Student: The target is the DUF4274 domain-containing protein from Erythrobacter sp. SG61-1L: MSAAAFALTGTSAAAADNLDCMSRPFEAGDQEVVDGFVRDFDLVEWSVTGGGEVLADVMNARADMCAIEFGWSDEAGTDAFLWLIGGFLEQGLKANAPISAEEIGRLEASFAAADEARLLRSMGPQIDPDFYGTAEPSDDDLIYLGGLLENSGVAATDENATFTGALLAARLTRIHWARVFAKN

The starting minibinder is: MDYLLRIIIKLIKNFGKKKGIPEEFVDSVIEFLKTGNISSSSKMAIFQFYYFIYRDDFKEFIKKKKK

The two are predicted to dock like this:
């Protein structure tokens, strides 16, 4: 009775763990970079100019440190980076929202009540085309996404629609990349 | 590791595949990104250009739903 018989030594050891390392407090200078990004976030300006060069360096250094400490693959570190930037975007959006905290809560309740798999299929090609493919969402999927704002009772202005799409994208980015991280 | 560079390379490959851009052209762009010592600001701008393109689509379909 050989214990070595046919052992598929493909243990699932080292599926990545400790993603919360990315969220550990930053050193004071780096924390000021993070806090400044969140406090001053402007979706329109950011989407046009980029910005955040110093934040990207802070995030990359953090991912390197966590990867060394916990033995993450390069793939896992990449997933963790995307998870973290999704989190900072979500924080920046909420801190500078065109709507009240109560209205944000209604949007988030609408997202939570939605069919998550459908949300991920609809926005997934933007988030992770290697996983979801590159096809455009169907008209029915886009109508479903538009219904999220309508169902929340938040006024469907262009500004609120843009905010809602960005907030949903940031939320789904965190969900997706945490899951992919855990597989690497 | 330059995780942001890894990310934008993946996005550019997938954009090229989606648009049917010849693989050798896409590979040349990627080689330039790897060797051209581009700034973190430029990398972030590339990321933003490819990653958040659905914002206008979301707004457009809310308008369509109103009929």
């Amino acid at each position: 009775m050989s214990a070595a018989a046919f052992a598929l030594t493909g243990t699932s050891a080292a599926a990545a763990d400790n993603l919360d390392c990315m969220s550990r407090p930053f050193e004071a200078g780096d924390q000021e970079v993070v806090d400044g990004f969140v406090r001053d976030f402007d979706l329109v300006e950011w989407s046009v100019t980029g910005g955040g060069e110093v934040l990207a360096d802070v995030m990359n250094a953090r991912a390197d440190m966590c990867a060394i400490e916990f033995g993450w693959s390069d793939e896992a570190g990449t997933d963790a980076f995307l998870w973290l930037i999704g989190g900072f975007l979500e924080q920046g959006l909420k801190a500078n929202a065109p709507i009240s905290a109560e209205e944000i809560g209604r949007l988030e309740a609408s997202f939570a009540a939605a069919d998550e798999a459908r949300l991920l299929r609809s926005m997934g090609p933007q988030i992770d085309p290697d996983f979801y493919g590159t096809a455009e969402p169907s008209d029915d999927d886009l109508i479903y996404l538009g219904g999220l704002l309508e169902n929340s009772g938040v006024a469907a202005t262009d500004e609120n629609a843009t905010f809602t799409g960005a907030l949903l994208a940031a939320r789904l980015t965190r969900i997706h990349w945490a899951r992919v991280f855990a597989k690497n | 590791m330059d995780y942001l560079l890894r990310i934008i390379i993946k996005l550019i490959k997938n954009f090229g595949k989606k648009k049917g851009i010849p693989e050798e052209f896409v590979d040349s762009v990627i080689e330039f990104l790897k060797t051209g010592n581009i700034s973190s600001s430029s990398k972030m701008a590339i990321f933003q250009f490819y990653y958040f393109i659905y914002r206008d689509d979301f707004k457009e379909f809310i308008k369509k739903k109103k009929k």

Tutor: All structures and outcomes here are computed, not measured, and real binding may differ.

Student: The first step changes binder Met1 to Pro, Tyr51 to Phe and Lys59 to Gly. On the target, Met1 touches Asp74, Tyr51 hydrogen-bonds to Thr173 and Trp177, and Lys59 meets Asp158. Does the binder stick better?

Tutor: No, predicted binding stays roughly level, so the start remains the running best. Pro1 keeps Asp74, Gly59 makes little contact, and Phe51 meets target Trp46 and Leu89, perhaps offsetting the lost hydrogen bonds.

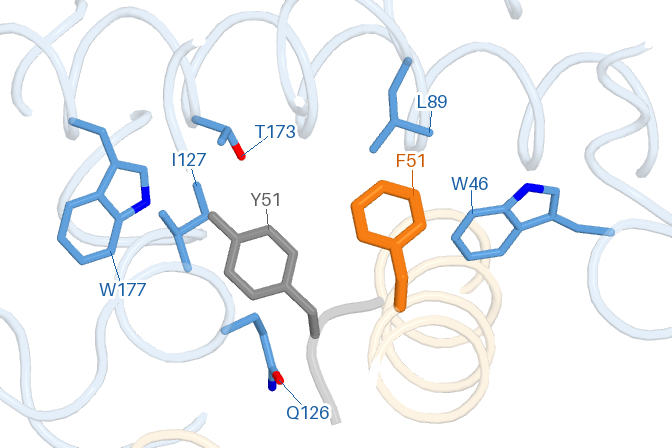
Tyr51 to Phe near Trp46, Leu89 and Trp177, with the old side chain gray, the new orange and target residues blue. In every panel, a dashed line is a polar contact in that particular model; the text goes by what most predictions agree on, which may be fewer bonds.

Student: Is binding preserved with Phe52 to Met and Phe61 to Glu? In the binder's third helix, Phe52 contacts target Trp46 and Leu89, and Phe61 contacts Leu142.

Tutor: No, it is predicted to fall. Met52 finds no lasting partner, while Glu61 puts a charge against greasy Leu142. Either could be costly.

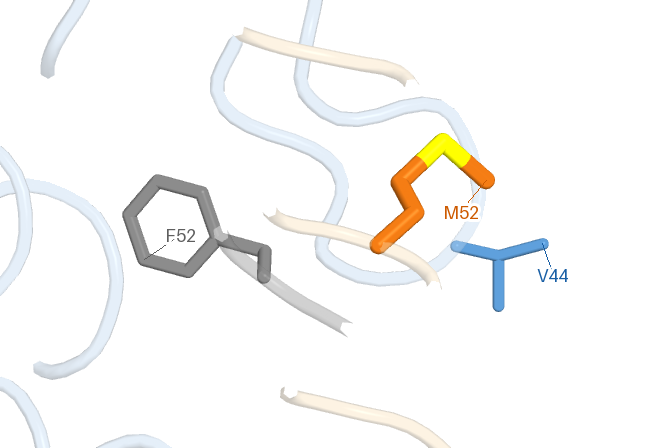
Phe52 to Met near target Val44, with the old binder overlaid on the new pose.

Student: Do Tyr3 to Lys and Met44 to Tyr strengthen binding? Tyr3, in the first helix, lies against target Gly77, Thr78 and Phe81; Met44 against Trp46 and Ala56.

Tutor: No, modelled binding weakens sharply, and the binder has no reliable placement. Losing the ring at 3 or adding bulk at 44 might explain it.

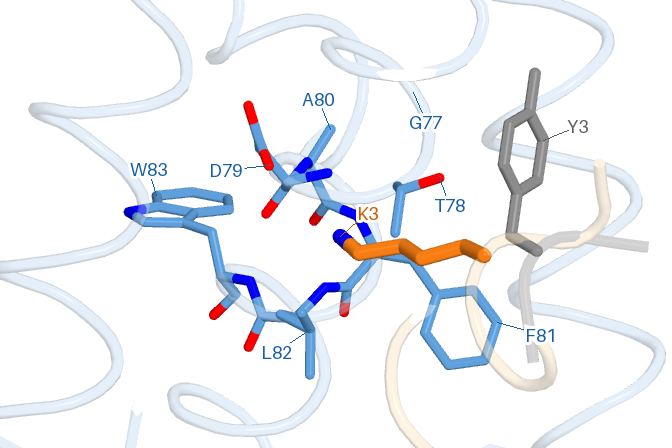
Tyr3 to Lys, overlaid on the earlier pose near target Gly77, Thr78 and Phe81.

Student: What is expected from Met1 to Lys and Tyr3 to Arg? Both original residues touch target Asp64 and Asp74.

Tutor: Binding is likely greatly impaired, again without a dependable pose. Both steps replacing Tyr3 suggest that a positive charge cannot stand in for its ring, despite the acids nearby.

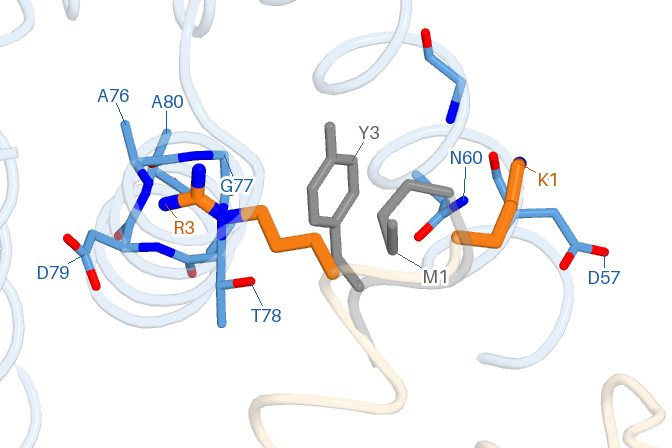
Tyr3 to Arg and Met1 to Lys, overlaid on the earlier pose near target Asn60 and Phe81.

Student: Do Ile8 to Val, Gln48 to Phe and Arg55 to Ala help? Ile8 has no regular target partner, Gln48 hydrogen-bonds to target Gly50's backbone, and Arg55 to Ser47.

Tutor: Yes, predicted binding improves greatly, making this the running best. The binder shifts, and Phe48 nestles among target Phe37, Phe41, Leu43, Trp46 and Leu89. Ala55 meets Ala166, while Val8 stays clear. Burying a ring in that hydrophobic pocket plausibly helps, though no substitution is isolated.

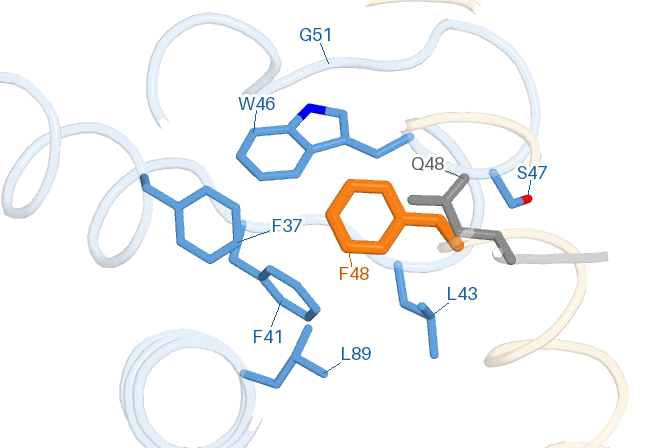
Gln48 to Phe among target Phe37, Phe41, Trp46 and Leu89.

Student: Is binding preserved with Ala45 to Ile and Lys59 to Arg? Ala45 grazes the target from Trp46 to Gly50, and Lys59 touches Asp158.

Tutor: Yes, it is essentially preserved in the model, and neither is adopted. Ile45 reaches target Val48 and Thr49, and Arg59 adds Ala161, but these extra contacts apparently matter little.

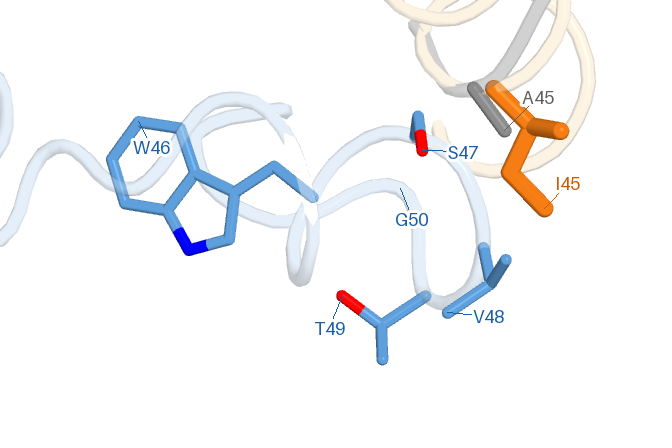
Ala45 to Ile beside target Val48, Thr49 and Gly50.

Student: Do Arg6 to Lys and Phe48 to Gln bring stronger binding? Arg6 forms a salt bridge with target Glu75 and a hydrogen bond with Thr78; Phe48 fills the pocket.

Tutor: No, predicted binding drops steeply. Lys6 keeps the salt bridge, but Gln48 retains only Trp46 among the hydrophobic partners. Its backbone hydrogen bond to target Gly51 seems poor compensation.

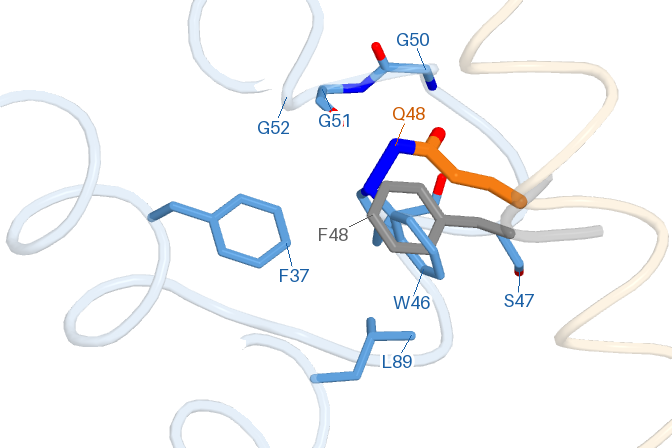
Phe48 to Gln near target Trp46, Gly51 and Leu89.

Student: What should I expect from Ala55 to Arg and Asp57 to Arg? Ala55 rests on target Ala166, and Asp57 brushes Gln126.

Tutor: Binding is likely impaired, even though Arg57 gains a salt bridge with target Glu136. Arg55 meets Thr162 instead of Ala166, and binder Met44 loses contacts, so the long side chains may disturb the fit.

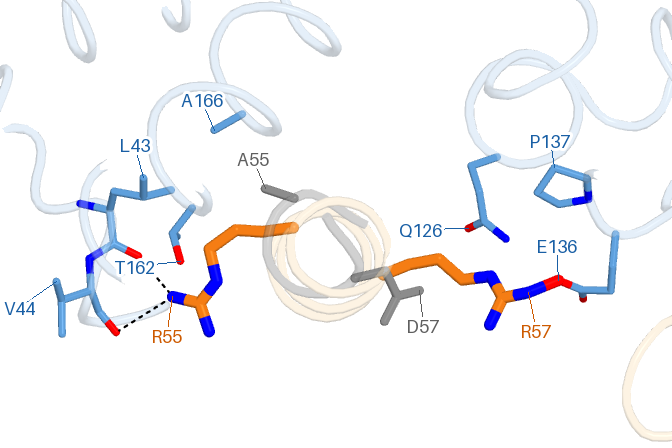
Ala55 to Arg and Asp57 to Arg near target Glu136, Thr162 and Ala166.

Student: Do Phe48 to Gln, Ala55 to Arg and Ile62 to Leu improve things? Phe48 occupies the pocket, Ala55 touches target Ala166, and Ile62 touches Leu149 and Ala161.

Tutor: No, computed binding is much worse. Leu62 keeps those partners, while Gln48 and Arg55 recover their original hydrogen bonds. Those bonds appear to be worth less than the hydrophobic packing they replace.

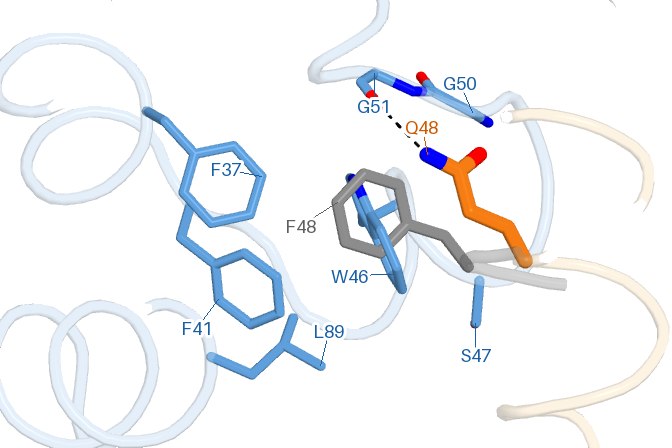
Phe48 to Gln near target Phe37, Gly50 and Gly51.

Student: Is binding preserved with Phe48 to Lys and Tyr50 to Pro? Phe48 sits in the pocket, and Tyr50 hydrogen-bonds to target Gln126's backbone.

Tutor: No, the prediction is greatly reduced binding. Lys48 bonds to the target backbone around Gly50 but abandons most of the pocket. Pro50 loses its hydrogen bond and may also distort the helix.

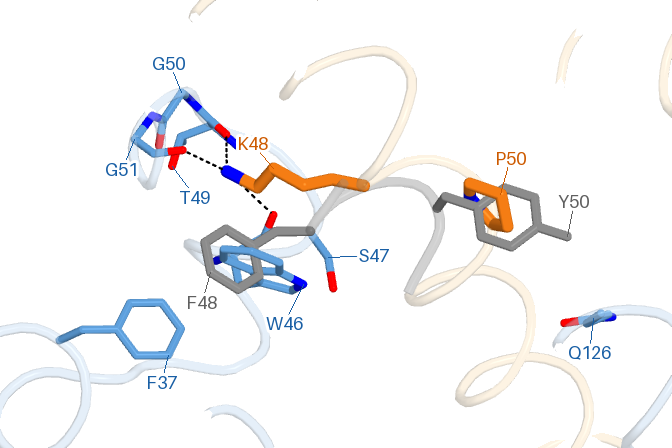
Phe48 to Lys and Tyr50 to Pro near target Trp46, Gly50 and Gln126.

Student: Do Lys18 to Ala and Met44 to Asp strengthen binding? Lys18 pairs with target Glu136, and Met44 lies on Gly50, Glu53 and Ala56.

Tutor: No, modelled binding weakens severely, leaving the pose uncertain. Alanine cannot form the salt bridge, and Asp44 could be repelled by target Glu53.

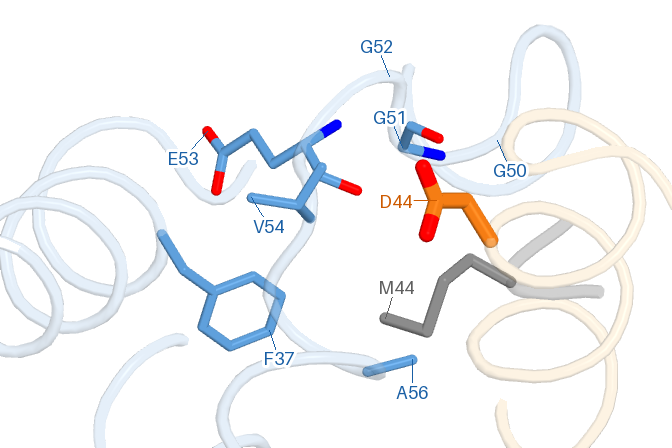
Met44 to Asp near target Gly50, Glu53 and Ala56.

Student: What is expected from Phe52 to Ile and Phe58 to Asn? Phe52 now touches target Leu43 and Val44; Phe58 touches Leu145, Ala161, Thr164 and Gly165.

Tutor: Binding is likely comparable, so the running best stands. Ile52 keeps Leu43, and Asn58 meets Met123 and hydrogen-bonds to Gly165's backbone. Neither ring seems indispensable here.

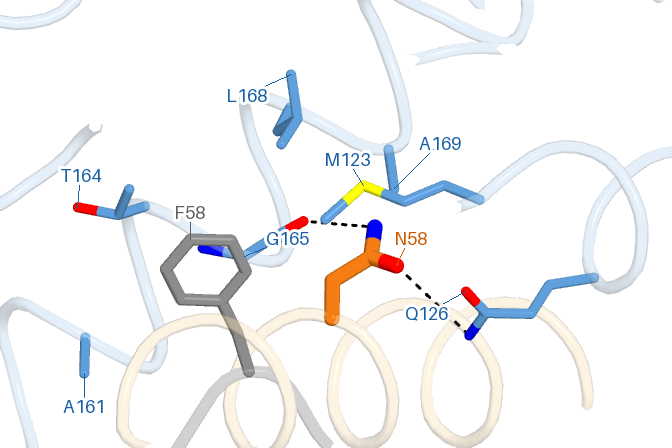
Phe58 to Asn near target Met123 and Gly165.

Student: Do Ile7 to Glu, Phe48 to Leu and Phe58 to Ala make it stick better? Ile7 contacts target Thr78, Phe81 and Leu82, Phe48 the pocket, and Phe58 the surface around Gly165.

Tutor: No, predicted binding is far worse, with no trustworthy pose. Glu7 would put a charge on a hydrophobic patch while two rings disappear, so leucine at 48 cannot be judged alone.

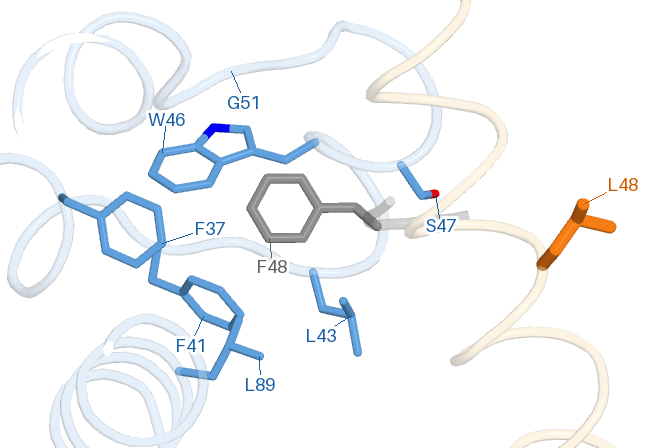
Phe48 to Leu, overlaid on the earlier pose near target Phe37, Trp46 and Leu89.

Student: Is binding preserved with Phe48 to Lys and Phe61 to Leu? Phe48 fills its pocket, and Phe61 contacts target Leu142 and Leu145.

Tutor: No, it is predicted to fall heavily. Leu61 keeps only Leu142, and Lys48 again trades hydrophobic packing for backbone hydrogen bonds, probably the larger cost.

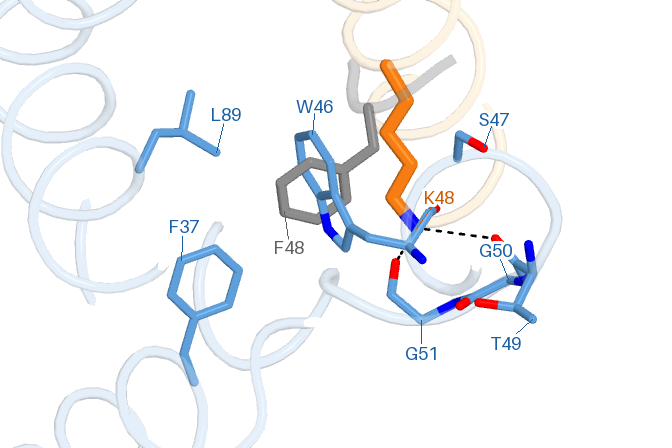
Phe48 to Lys near target Trp46, Thr49 and Gly51.

Student: Do Lys10 to Asn, Lys18 to Leu and Phe49 to Val bring stronger binding? The lysines pair with target Glu75 and Glu136, respectively, and Phe49 skims Ser47.

Tutor: No, computed binding weakens greatly. The binder shifts, and none of the replacements holds a contact. Binder Lys17 also loses its bridge to target Asp130, suggesting these charge pairs help position the first helix.

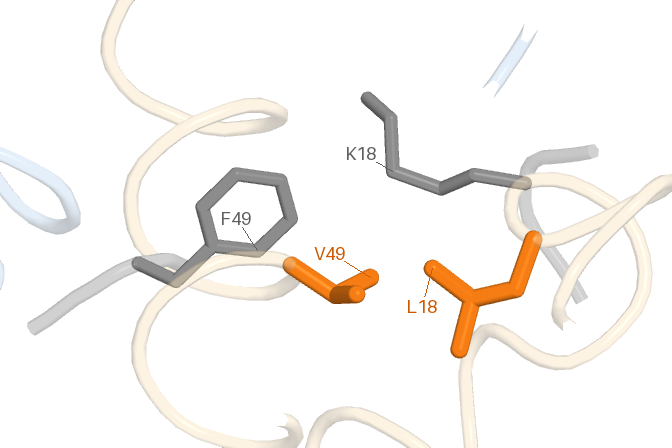
Lys18 to Leu and Phe49 to Val, with the old binder overlaid on the new pose and no target residue close enough to draw.

Student: What is expected from Met1 to Tyr and Arg6 to His? Met1 touches target Asp64 and Asp74; Arg6 touches Asp74, Glu75 and Thr78.

Tutor: Binding is likely comparable, and neither is kept. Tyr1 retains both partners, while His6 has none. Arg6 therefore looks dispensable, which points to Gln48 as the trouble when it accompanied Lys6.

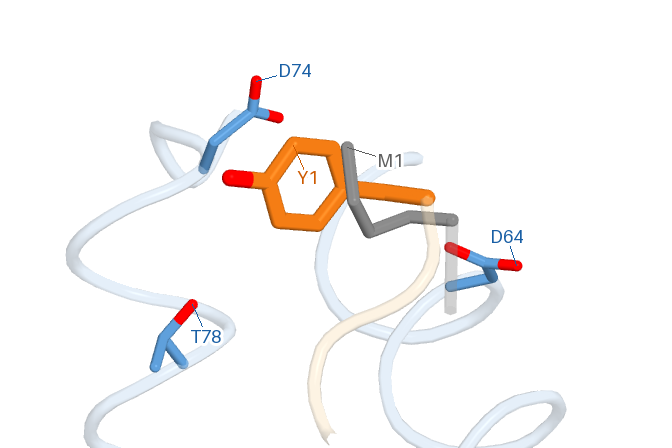
Met1 to Tyr near target Asp64, Asp74 and Thr78.

Student: Do Tyr51 to Phe and Tyr54 to Gln improve binding? Tyr51 now lies among target Leu43, Leu89, Ala166, Ala169 and Ala170, Tyr54 meets Met123, Gln126 and Ala169, and both hydrogen-bond to target backbone.

Tutor: Yes, predicted binding improves, and this becomes the running best. Both keep their packing partners without those hydrogen bonds. Phe51 may suit its greasy surroundings better without a hydroxyl. Its earlier, neutral showing involved another pose and other substitutions, and Gln54 could also contribute.

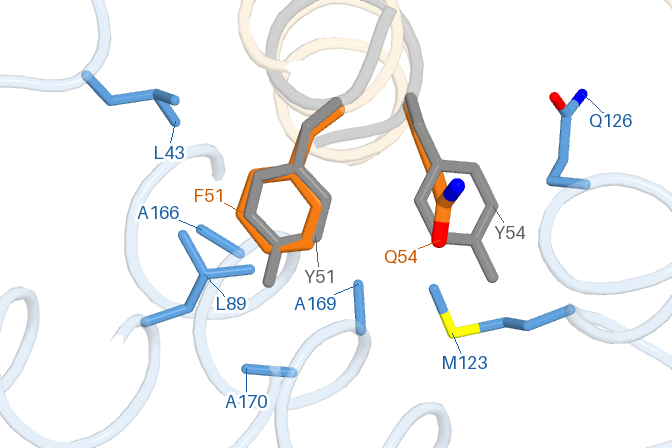
Tyr51 to Phe and Tyr54 to Gln near target Leu89, Gln126 and Ala169.

Student: Is binding preserved with Ile7 to Val and Gln54 to Leu? Ile7 touches target Thr78, Phe81 and Leu82; Gln54 touches Met123, Gln126 and Ala169.

Tutor: It is predicted to be preserved and improved, so both are kept. Val7 retains Phe81 and Leu82, Leu54 exchanges Met123 for Ile127, and binder Lys10 gains a salt bridge with target Asp79. A better hydrophobic match at 54 is plausible, but the credit cannot be divided.

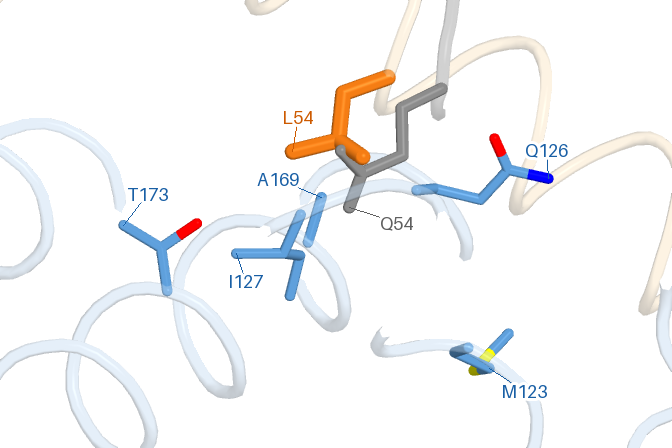
Gln54 to Leu near target Gln126, Ile127 and Ala169.

Student: Which design is best overall?

Tutor: That one, with Val7, Val8, Phe48, Phe51, Leu54 and Ala55. It has a confidently modelled interface and far better predicted binding than the start.

Its sequence is: MDYLLRVVIKLIKNFGKKKGIPEEFVDSVIEFLKTGNISSSSKMAIFFFYFFILADDFKEFIKKKKK

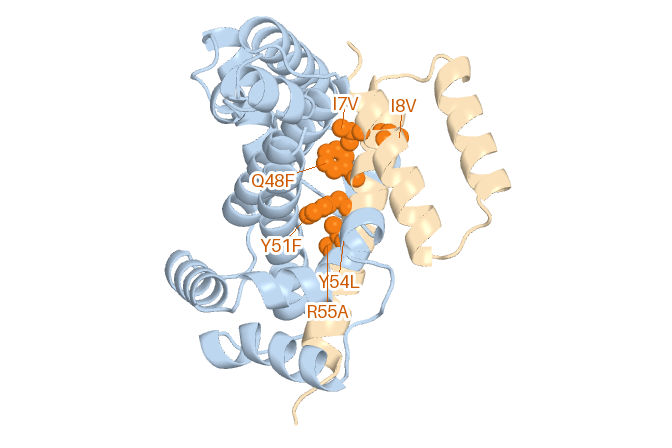
The final complex, with the target pale blue, the binder pale orange and side chains differing from the start as orange spheres.

Student: What does this target want from a binder?

Tutor: The predictions favor a hydrophobic face on the binder's third helix: Phe48 in the pocket by target Phe37 and Trp46, Phe51 against Leu89 and Ala170, Leu54 against Ile127, and a small Ala55 over Ala166. They also favor keeping Met44 beside target Ala56.

In the first helix, they favor Tyr3 and a hydrophobic residue at 7 against target Phe81, with Lys10, Lys17 and Lys18 facing the target's acids. Binder positions 1, 6, 45, 58 and 59 look more forgiving.

They disfavor polar residues at 48, positive charges at 3, acids at 7, 44 and 61, and giving up hydrophobic packing for hydrogen bonds. Because the substitutions come in groups, each preference remains an inference.